Designing a minibinder for a bacterial adenylate cyclase

A phenylalanine on a helix of the target, a bacterial adenylate cyclase, stands out in a site where hydrophobic side chains lie between acidic residues and the hydroxyl groups of neighbouring strands. A 66-residue minibinder meets this surface with two helices and their adjoining loops.

Target sequence: MTKEIEKKYLIDINKLPSLTQGIEIKQGYISTSLRATTRIRVAGDKAYLTLKGRTQGLTRTEFEYQIPIEDAIQMLAEFCEGSAIEKTRYLVKQSKHTWEIDVFHGDNHGLVVAEIELGSEDESYDLPEWVTEDVSHEVKYCNSNLLTNPYKNWL

Starting binder: QSDFERALDAAAFLYNRNLDPGVREAAIQFFRAVLRIYPPDEGAEVEMIFDDDDDGDERLRWRLRQ

The two are predicted to dock like this:
């Protein structure tokens, strides 16, 4: 069991540094109940089966297991409901932290979200100049919610 | 079929497709993690069952016991 502590931000794309070597992510959800989500993710040449608990503040319990990619592809087809989330993830180093910039595709095209993982909810960090609105508590930006209410429907 | 039952079926699927002990261990750990978050109703228990298929390969299935 691992704890995941993260914050989410919108970005000013015009101030973002050049992005290189993104990781292609395709993910689906076996379940998205209020207690937990179960997720299958293909990320580059690796695949994962993940259980995430309810968010409390900025923190969630996480159990993540690497699985064979061929199994993940079949499990996405057999066990996941609805379409999948598709995005490219870029890593951007800023000071002591690595930011994850997610560029969404398909029904979420046009959405770009930055995430930072923290060691504690109180950890201080510098905001890059390309960071704008803190959306950490806006549930519509959760990947599981983007399946049922995609970005194209916000506009 | 409930959401946690689909997750348990997915764990059993992963176990049954693989002979690699590492993948099988991951399937069992995931199965148990699901039950930690979604425990069965009071008085009920999820039973893991390991038995052989027609070819002698061990497989995982599960059932709910009252």
């Amino acid at each position: 069991m691992t704890k995941e502590i993260e914050k989410k931000y919108l970005i000013d794309i015009n101030k973002l540094p050049s992005l290189t070597q993104g990781i292609e992510i395709k993910q689906g959800y076996i379940s998205t109940s209020l207690r937990a989500t179960t997720r299958i993710r293909v990320a580059g040449d690796k695949a994962y089966l993940t259980l995430k608990g309810r968010t409390q503040g900025l923190t969630r319990t996480e159990f993540e297991y690497q699985i064979p990619i061929e199994d993940a592809i079949q499990m996405l087809a057999e066990f996941c409901e609805g379409s999948a989330i598709e995005k490219t993830r870029y890593l951007v180093k800023q000071s002591k932290h690595t930011w994850e910039i997610d560029v969404f595709h398909g029904d979420n095209h046009g959405l770009v979200v930055a995430e930072i993982e923290l060691g504690s909810e109180d950890e201080s960090y510098d905001l890059p100049e390309w960071v704008t609105e803190d959306v950490s508590h806006e549930v519509k930006y959760c990947n599981s919610n983007l399946l049922t209410n995609p970005y194209k429907n916000w506009l | 079929q409930s959401d946690f039952e689909r997750a348990l079926d997915a764990a059993a699927f992963l176990y049954n497709r693989n002979l690699d002990p590492g993948v099988r261990e991951a399937a069992i750990q995931f199965f148990r993690a699901v039950l930690r978050i979604y425990p069965p109703d009071e008085g009920a228990e999820v039973e893991m069952i390991f038995d052989d298929d027609d070819d002698g390969d061990e497989r995982l299935r599960w059932r709910l016991r009252q």

That phenylalanine is F79. The binder's first helix lies against it and target M75 and D71, while the second covers target L51, F63 and Y65. All structures here are computer predictions, and each outcome is calculated from the modelled interface, not measured. Each variant is made from, and compared with, the best design so far, called the template.

1. What does Y38->F do in the binder loop after helix 2, where the tyrosine touches target S33 and A36 and hydrogen-bonds to S33 and the A36 backbone? Prediction: The modelled interaction gets stronger, and this variant becomes the template. F38 gives up the hydrogen bonds but rests against target S33, R35 and A36, and binder R6 gains contact with target I30. The ring seems able to hold this spot without its hydroxyl.

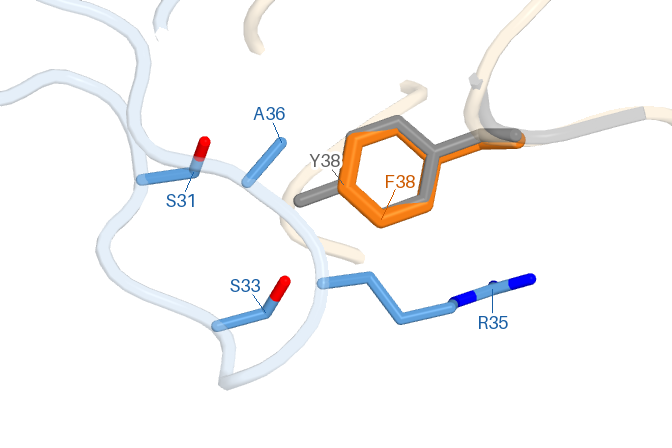
Y38->F beside target S31, S33, R35 and A36, with the old side chain in gray, the new one in orange and target residues in blue. Here and below, any dashes link polar atoms that lie close in one sampled model; the text goes by what most predictions agree on, which may be fewer bonds.

2. What happens when L14->E is paired with N18->K? On helix 1, L14 touches target I67, D71 and M75, and in the following loop N18 hydrogen-bonds to D71. Prediction: Predicted affinity falls sharply, and the binder cannot be placed reliably. A glutamate among hydrophobic residues and next to acidic D71 is plausibly costly, but so is removing the asparagine, and the effects cannot be separated.

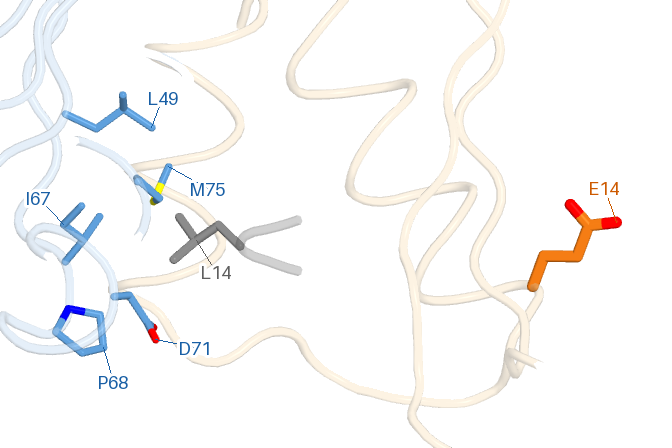
L14->E, overlaid on the template's pose, near target L49, I67, P68, D71 and M75.

3. How does N18->K fare alongside A33->L? N18 hydrogen-bonds to target D71, and A33, on helix 2, sits against target F63. Prediction: Predicted binding is greatly reduced, with no dependable model of the complex. Suspicion falls on N18->K, which the previous variant shares, although leucine may also crowd F63.

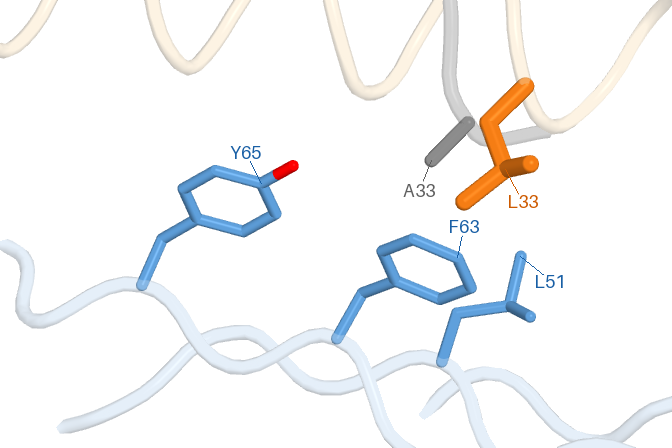
A33->L with target L51, F63 and Y65.

4. What follows from R6->W on helix 1? The arginine touches target I30, F79 and E81, forming a hydrogen bond to the I30 backbone and a salt bridge to E81. Prediction: Predicted affinity is lower. W6 keeps only the contact with F79. A large ring apparently cannot make up for the charge pairing and backbone bonding that arginine supplies.

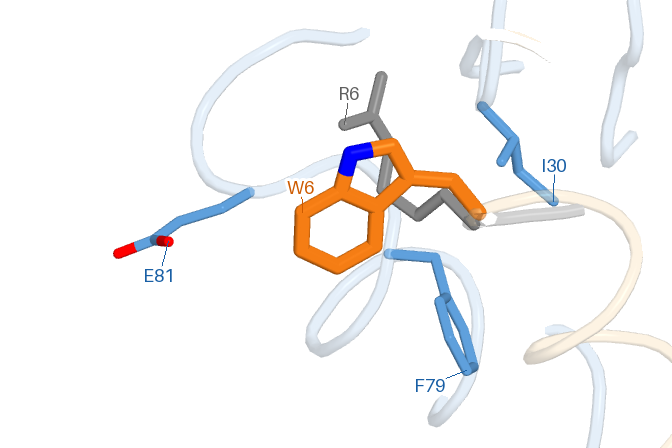
R6->W with target I30, F79 and E81.

5. What is the effect of A10->T, at a helix 1 alanine that lies against target F79? Prediction: The modelled interaction gets much weaker. T10 meets target I30, L49 and M75 instead, while binder R6 trades its packing against I30 for a hydrogen bond to the F79 backbone. The likely problem is fit, with a larger, branched side chain entering a snug hydrophobic space.

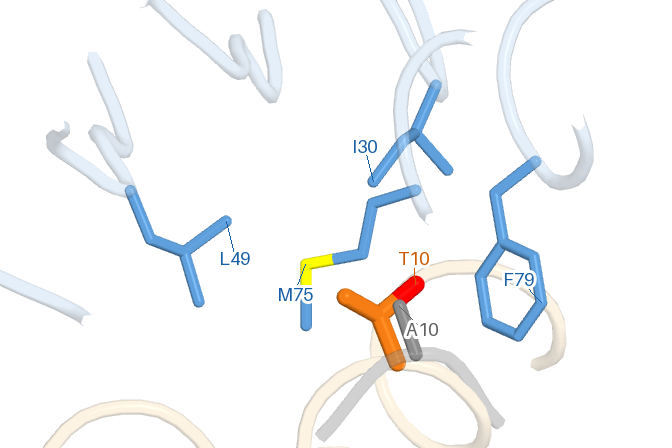
A10->T among target I30, L49, M75 and F79.

6. How does the binder loop respond to F38->N, which replaces the ring lying against target S33, R35 and A36 with a small amide? Prediction: This change is expected to reduce affinity greatly. N38 touches target L34 and hydrogen-bonds to the R35 backbone. Other contacts shift too: binder D3 comes close to the like charge of target E81, and binder L14 leaves target M75. The ring may help seat the whole binder in a way that an amide cannot.

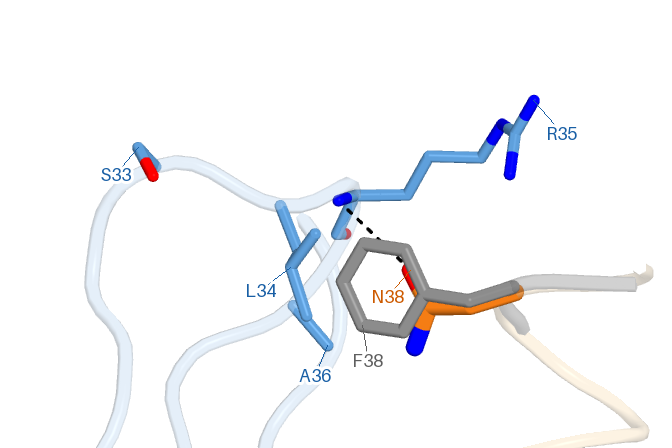
F38->N beside target S33, L34, R35 and A36.

7. What do D9->F and F13->Y do together on helix 1, where D9 touches target F79 and F13 lies across target Q74, M75 and F79? Prediction: Predicted binding is essentially unchanged, so the template stays. Y13 keeps the same partners, F9 only grazes F79, and binder R6 loses its salt bridge to target E81 while gaining a hydrogen bond to the F79 backbone. Either ring seems acceptable at position 13, though opposing effects could be cancelling.

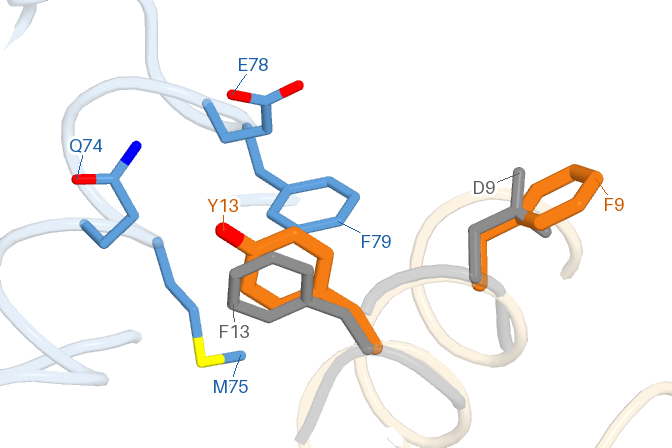
F13->Y and D9->F with target Q74, M75, E78 and F79.

8. What comes of R17->Q, at the helix 1 arginine that forms a salt bridge with target D71 and a hydrogen bond with target Q74? Prediction: Predicted affinity is far lower, and the binder's position becomes uncertain. Glutamine can still form hydrogen bonds but is shorter and neutral, which suggests that reaching D71 with a positive charge matters.

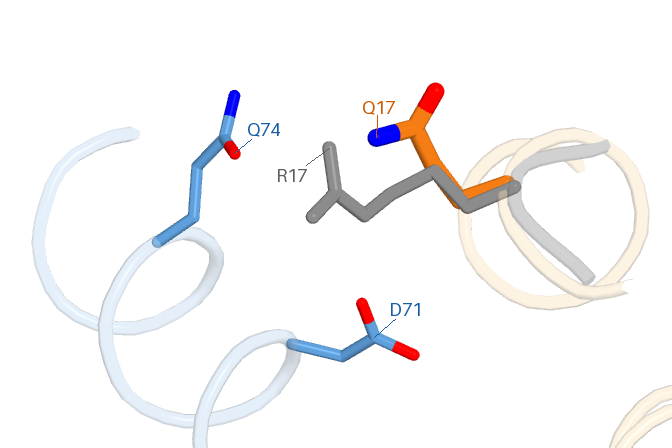
R17->Q, overlaid on the template's pose, with target D71 and Q74.

9. How does A10->F work out, putting an aromatic ring where the binder's alanine meets target F79? Prediction: Predicted affinity falls steeply, and no trustworthy bound arrangement emerges. Phenylalanine suits the hydrophobic surroundings chemically, so its bulk is the probable obstacle.

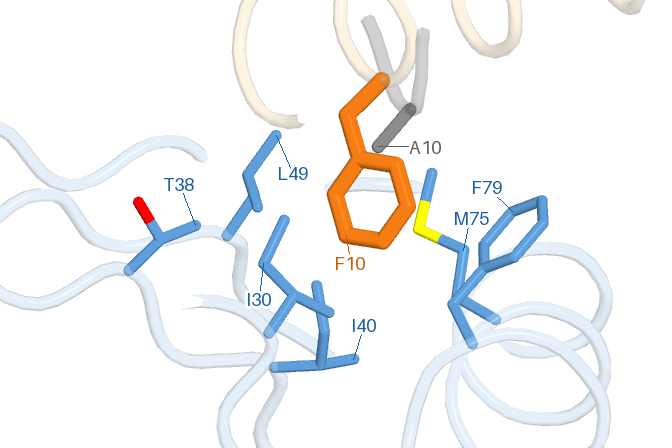
A10->F among target I30, T38, I40, L49, M75 and F79.

10. What about A10->M, which swaps the same alanine against target F79 for a flexible hydrophobic chain? Prediction: Predicted binding is much reduced. M10 reaches target I30, I40, L49, M75 and F79, but binder R6 loses its salt bridge to target E81 and binder L14 loses M75. With threonine, phenylalanine and methionine all faring poorly, extra volume here probably disturbs how helix 1 sits, even when it adds local contacts.

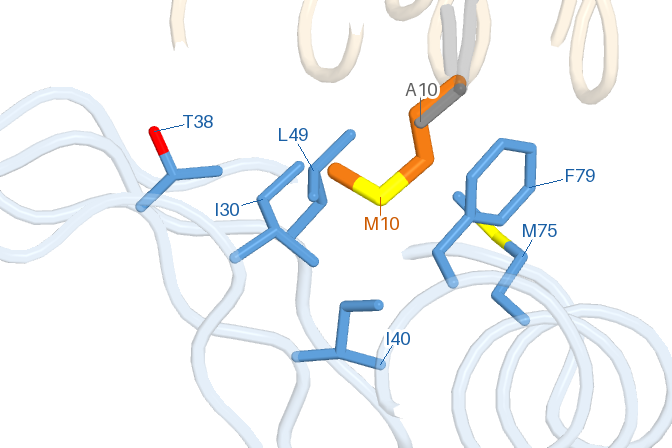
A10->M among target I30, T38, I40, L49, M75 and F79.

11. What results from combining F13->R with L19->Q? Binder F13 covers target Q74, M75 and F79, whereas L19, in a loop, has no consistent target contact. Prediction: The pair is expected to reduce affinity severely, and the model cannot settle on a placement. Losing the ring against M75 and F79 is the likelier cause, although L19->Q could affect the binder's own shape.

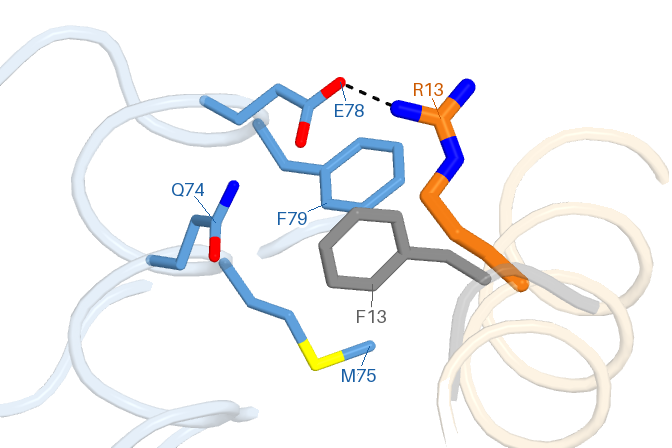
F13->R facing target Q74, M75, E78 and F79.

12. What does A7->D do on helix 1, where the alanine only brushes target I30 and T38? Prediction: Predicted affinity rises, and this variant becomes the template, carrying D7 and F38. D7 rests against target T38 and hydrogen-bonds to it and to target S31. Giving these strand hydroxyls a partner appears to outweigh the losses elsewhere: binder L14 parts from M75, binder F38 from S33, and binder R17 loses its hydrogen bond to Q74.

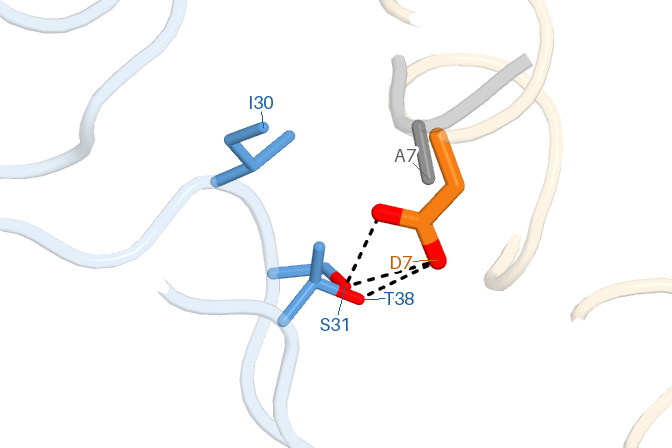
A7->D with target I30, S31 and T38.

13. How does F13->E fare on its own, given that the template's ring touches target Q74, M75, E78 and F79? Prediction: The modelled interaction gets far weaker, and the complex is too uncertain for contacts to be read. Glutamate removes hydrophobic cover from M75 and F79 and would bring a negative charge near E78. Both probably count against it.

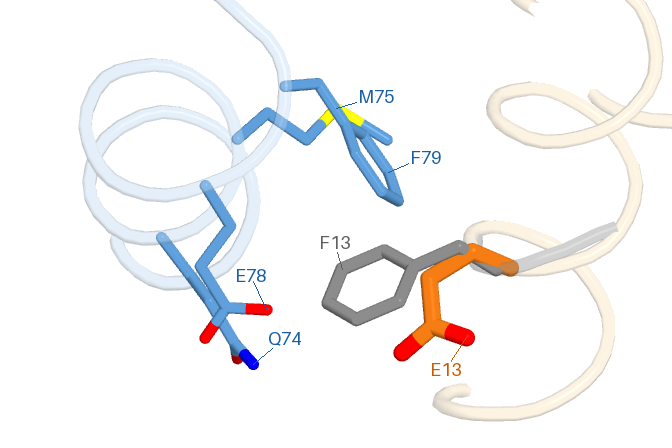
F13->E facing target Q74, M75, E78 and F79.

14. What happens with L14->F on helix 1 and F30->I on helix 2? L14 contacts target I67 and D71, and F30 contacts target T38, L49 and Y65. Prediction: Predicted affinity is much lower, with no reliable placement of the binder. Both positions stay hydrophobic, so shape is the likely issue. The new ring may crowd its neighbours, the isoleucine may leave a gap, or both.

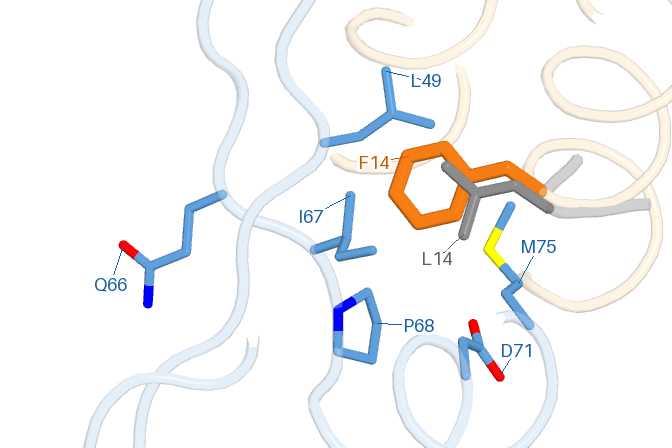
L14->F near target L49, I67, P68, D71 and M75.

15. What is the effect of V23->F, at a helix 2 valine that touches target P68? Prediction: Predicted binding is about the same, and the template keeps valine. F23 spans target I67 and P68, while binder R6 gains a hydrogen bond to the target F79 backbone and binder R17 regains its bond to target Q74. There seems to be room for a ring, but the contacts do not explain why it brings no gain.

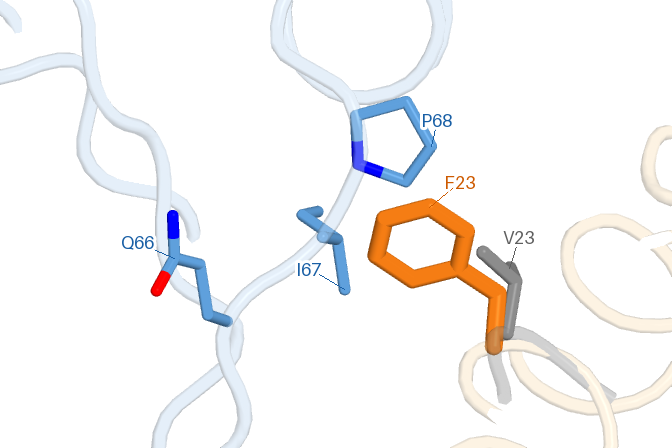
V23->F beside target Q66, I67 and P68.

16. What follows when D7->N removes the charge from the binder residue that hydrogen-bonds to target S31 and T38? Prediction: Predicted affinity holds roughly steady, and D7 stays in the template. N7 keeps those hydrogen bonds and also touches target I30, while binder F38 loses contact with target R35. This points to hydrogen bonding, more than negative charge, as the useful feature at position 7.

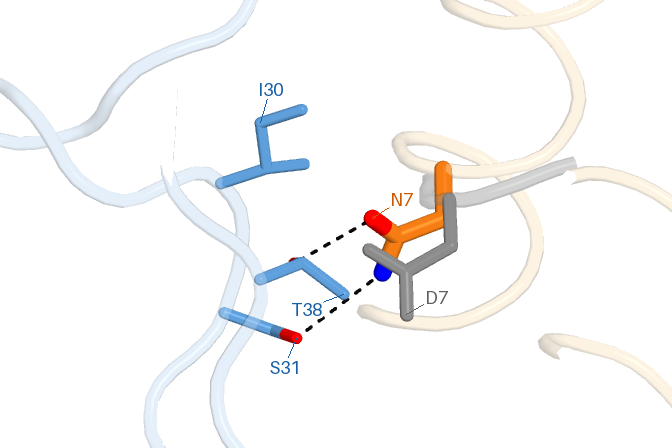
D7->N with target I30, S31 and T38.

17. How do V23->Y and F38->Y work together, when binder V23 touches target P68 and binder F38 lies against target R35 and A36? Prediction: Predicted binding is improved, and both changes enter the template. Y23 covers target I67 and P68, and Y38 keeps the ring's contacts while adding a hydrogen bond to target S33. Binder I37 loses contact with A36. Neither change can take the credit alone: phenylalanine at 23 makes the same contacts without benefit, and tyrosine at 38 does less well than phenylalanine in the starting design. The value of that hydroxyl may depend on the rest of the interface.

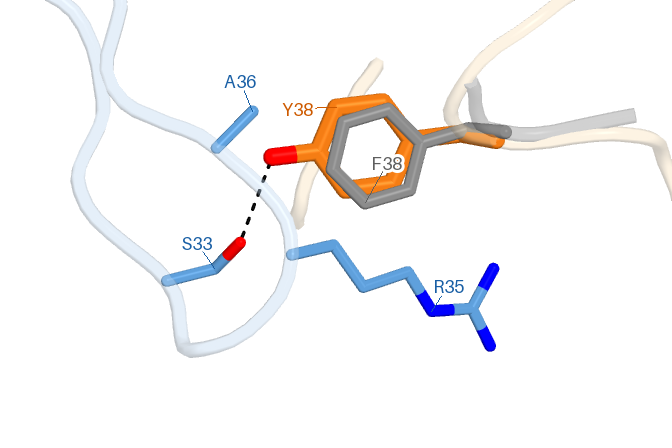
F38->Y beside target S33, R35 and A36.

The best design is variant 17, with a confidently modelled interface and a predicted affinity far higher than that of the starting binder. Because position 38 returns to tyrosine, its only net changes are A7->D and V23->Y.

Final binder: QSDFERDLDAAAFLYNRNLDPGYREAAIQFFRAVLRIYPPDEGAEVEMIFDDDDDGDERLRWRLRQ

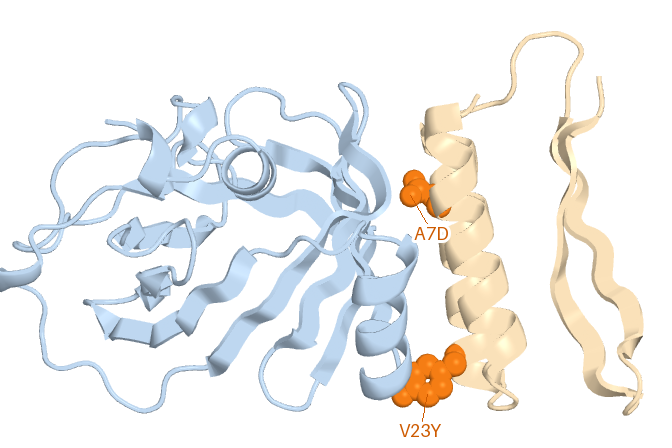
The whole final complex, with the target in pale blue, the binder in pale orange and the side chains that differ from the start as orange spheres.

Along binder helix 1, the predictions favor a closely fitted hydrophobic middle with polar anchors at both ends. The middle needs a small alanine at 10 and an aromatic ring at 13, over target M75 and F79. Arginines at 6 and 17 pair with target E81 and D71, and aspartate or asparagine at 7 hydrogen-bonds to target S31 and T38.

On helix 2 and the loop after it, the predictions allow a ring at 23, beside target I67 and P68, and favor one at 38, against target R35 and A36. Tyrosine at both is the best combination tried. Binder L14, F30 and A33 supply further hydrophobic contact, and N18 hydrogen-bonds to target D71. These are sensible to keep, although the evidence for each comes only from paired changes.

The predictions argue against enlarging position 10, putting a charge at 13, replacing either anchoring arginine, or exchanging the ring at 38 for a small polar group. They also favor judging the interface as a whole, since a side chain can gain contacts of its own while its neighbours lose theirs.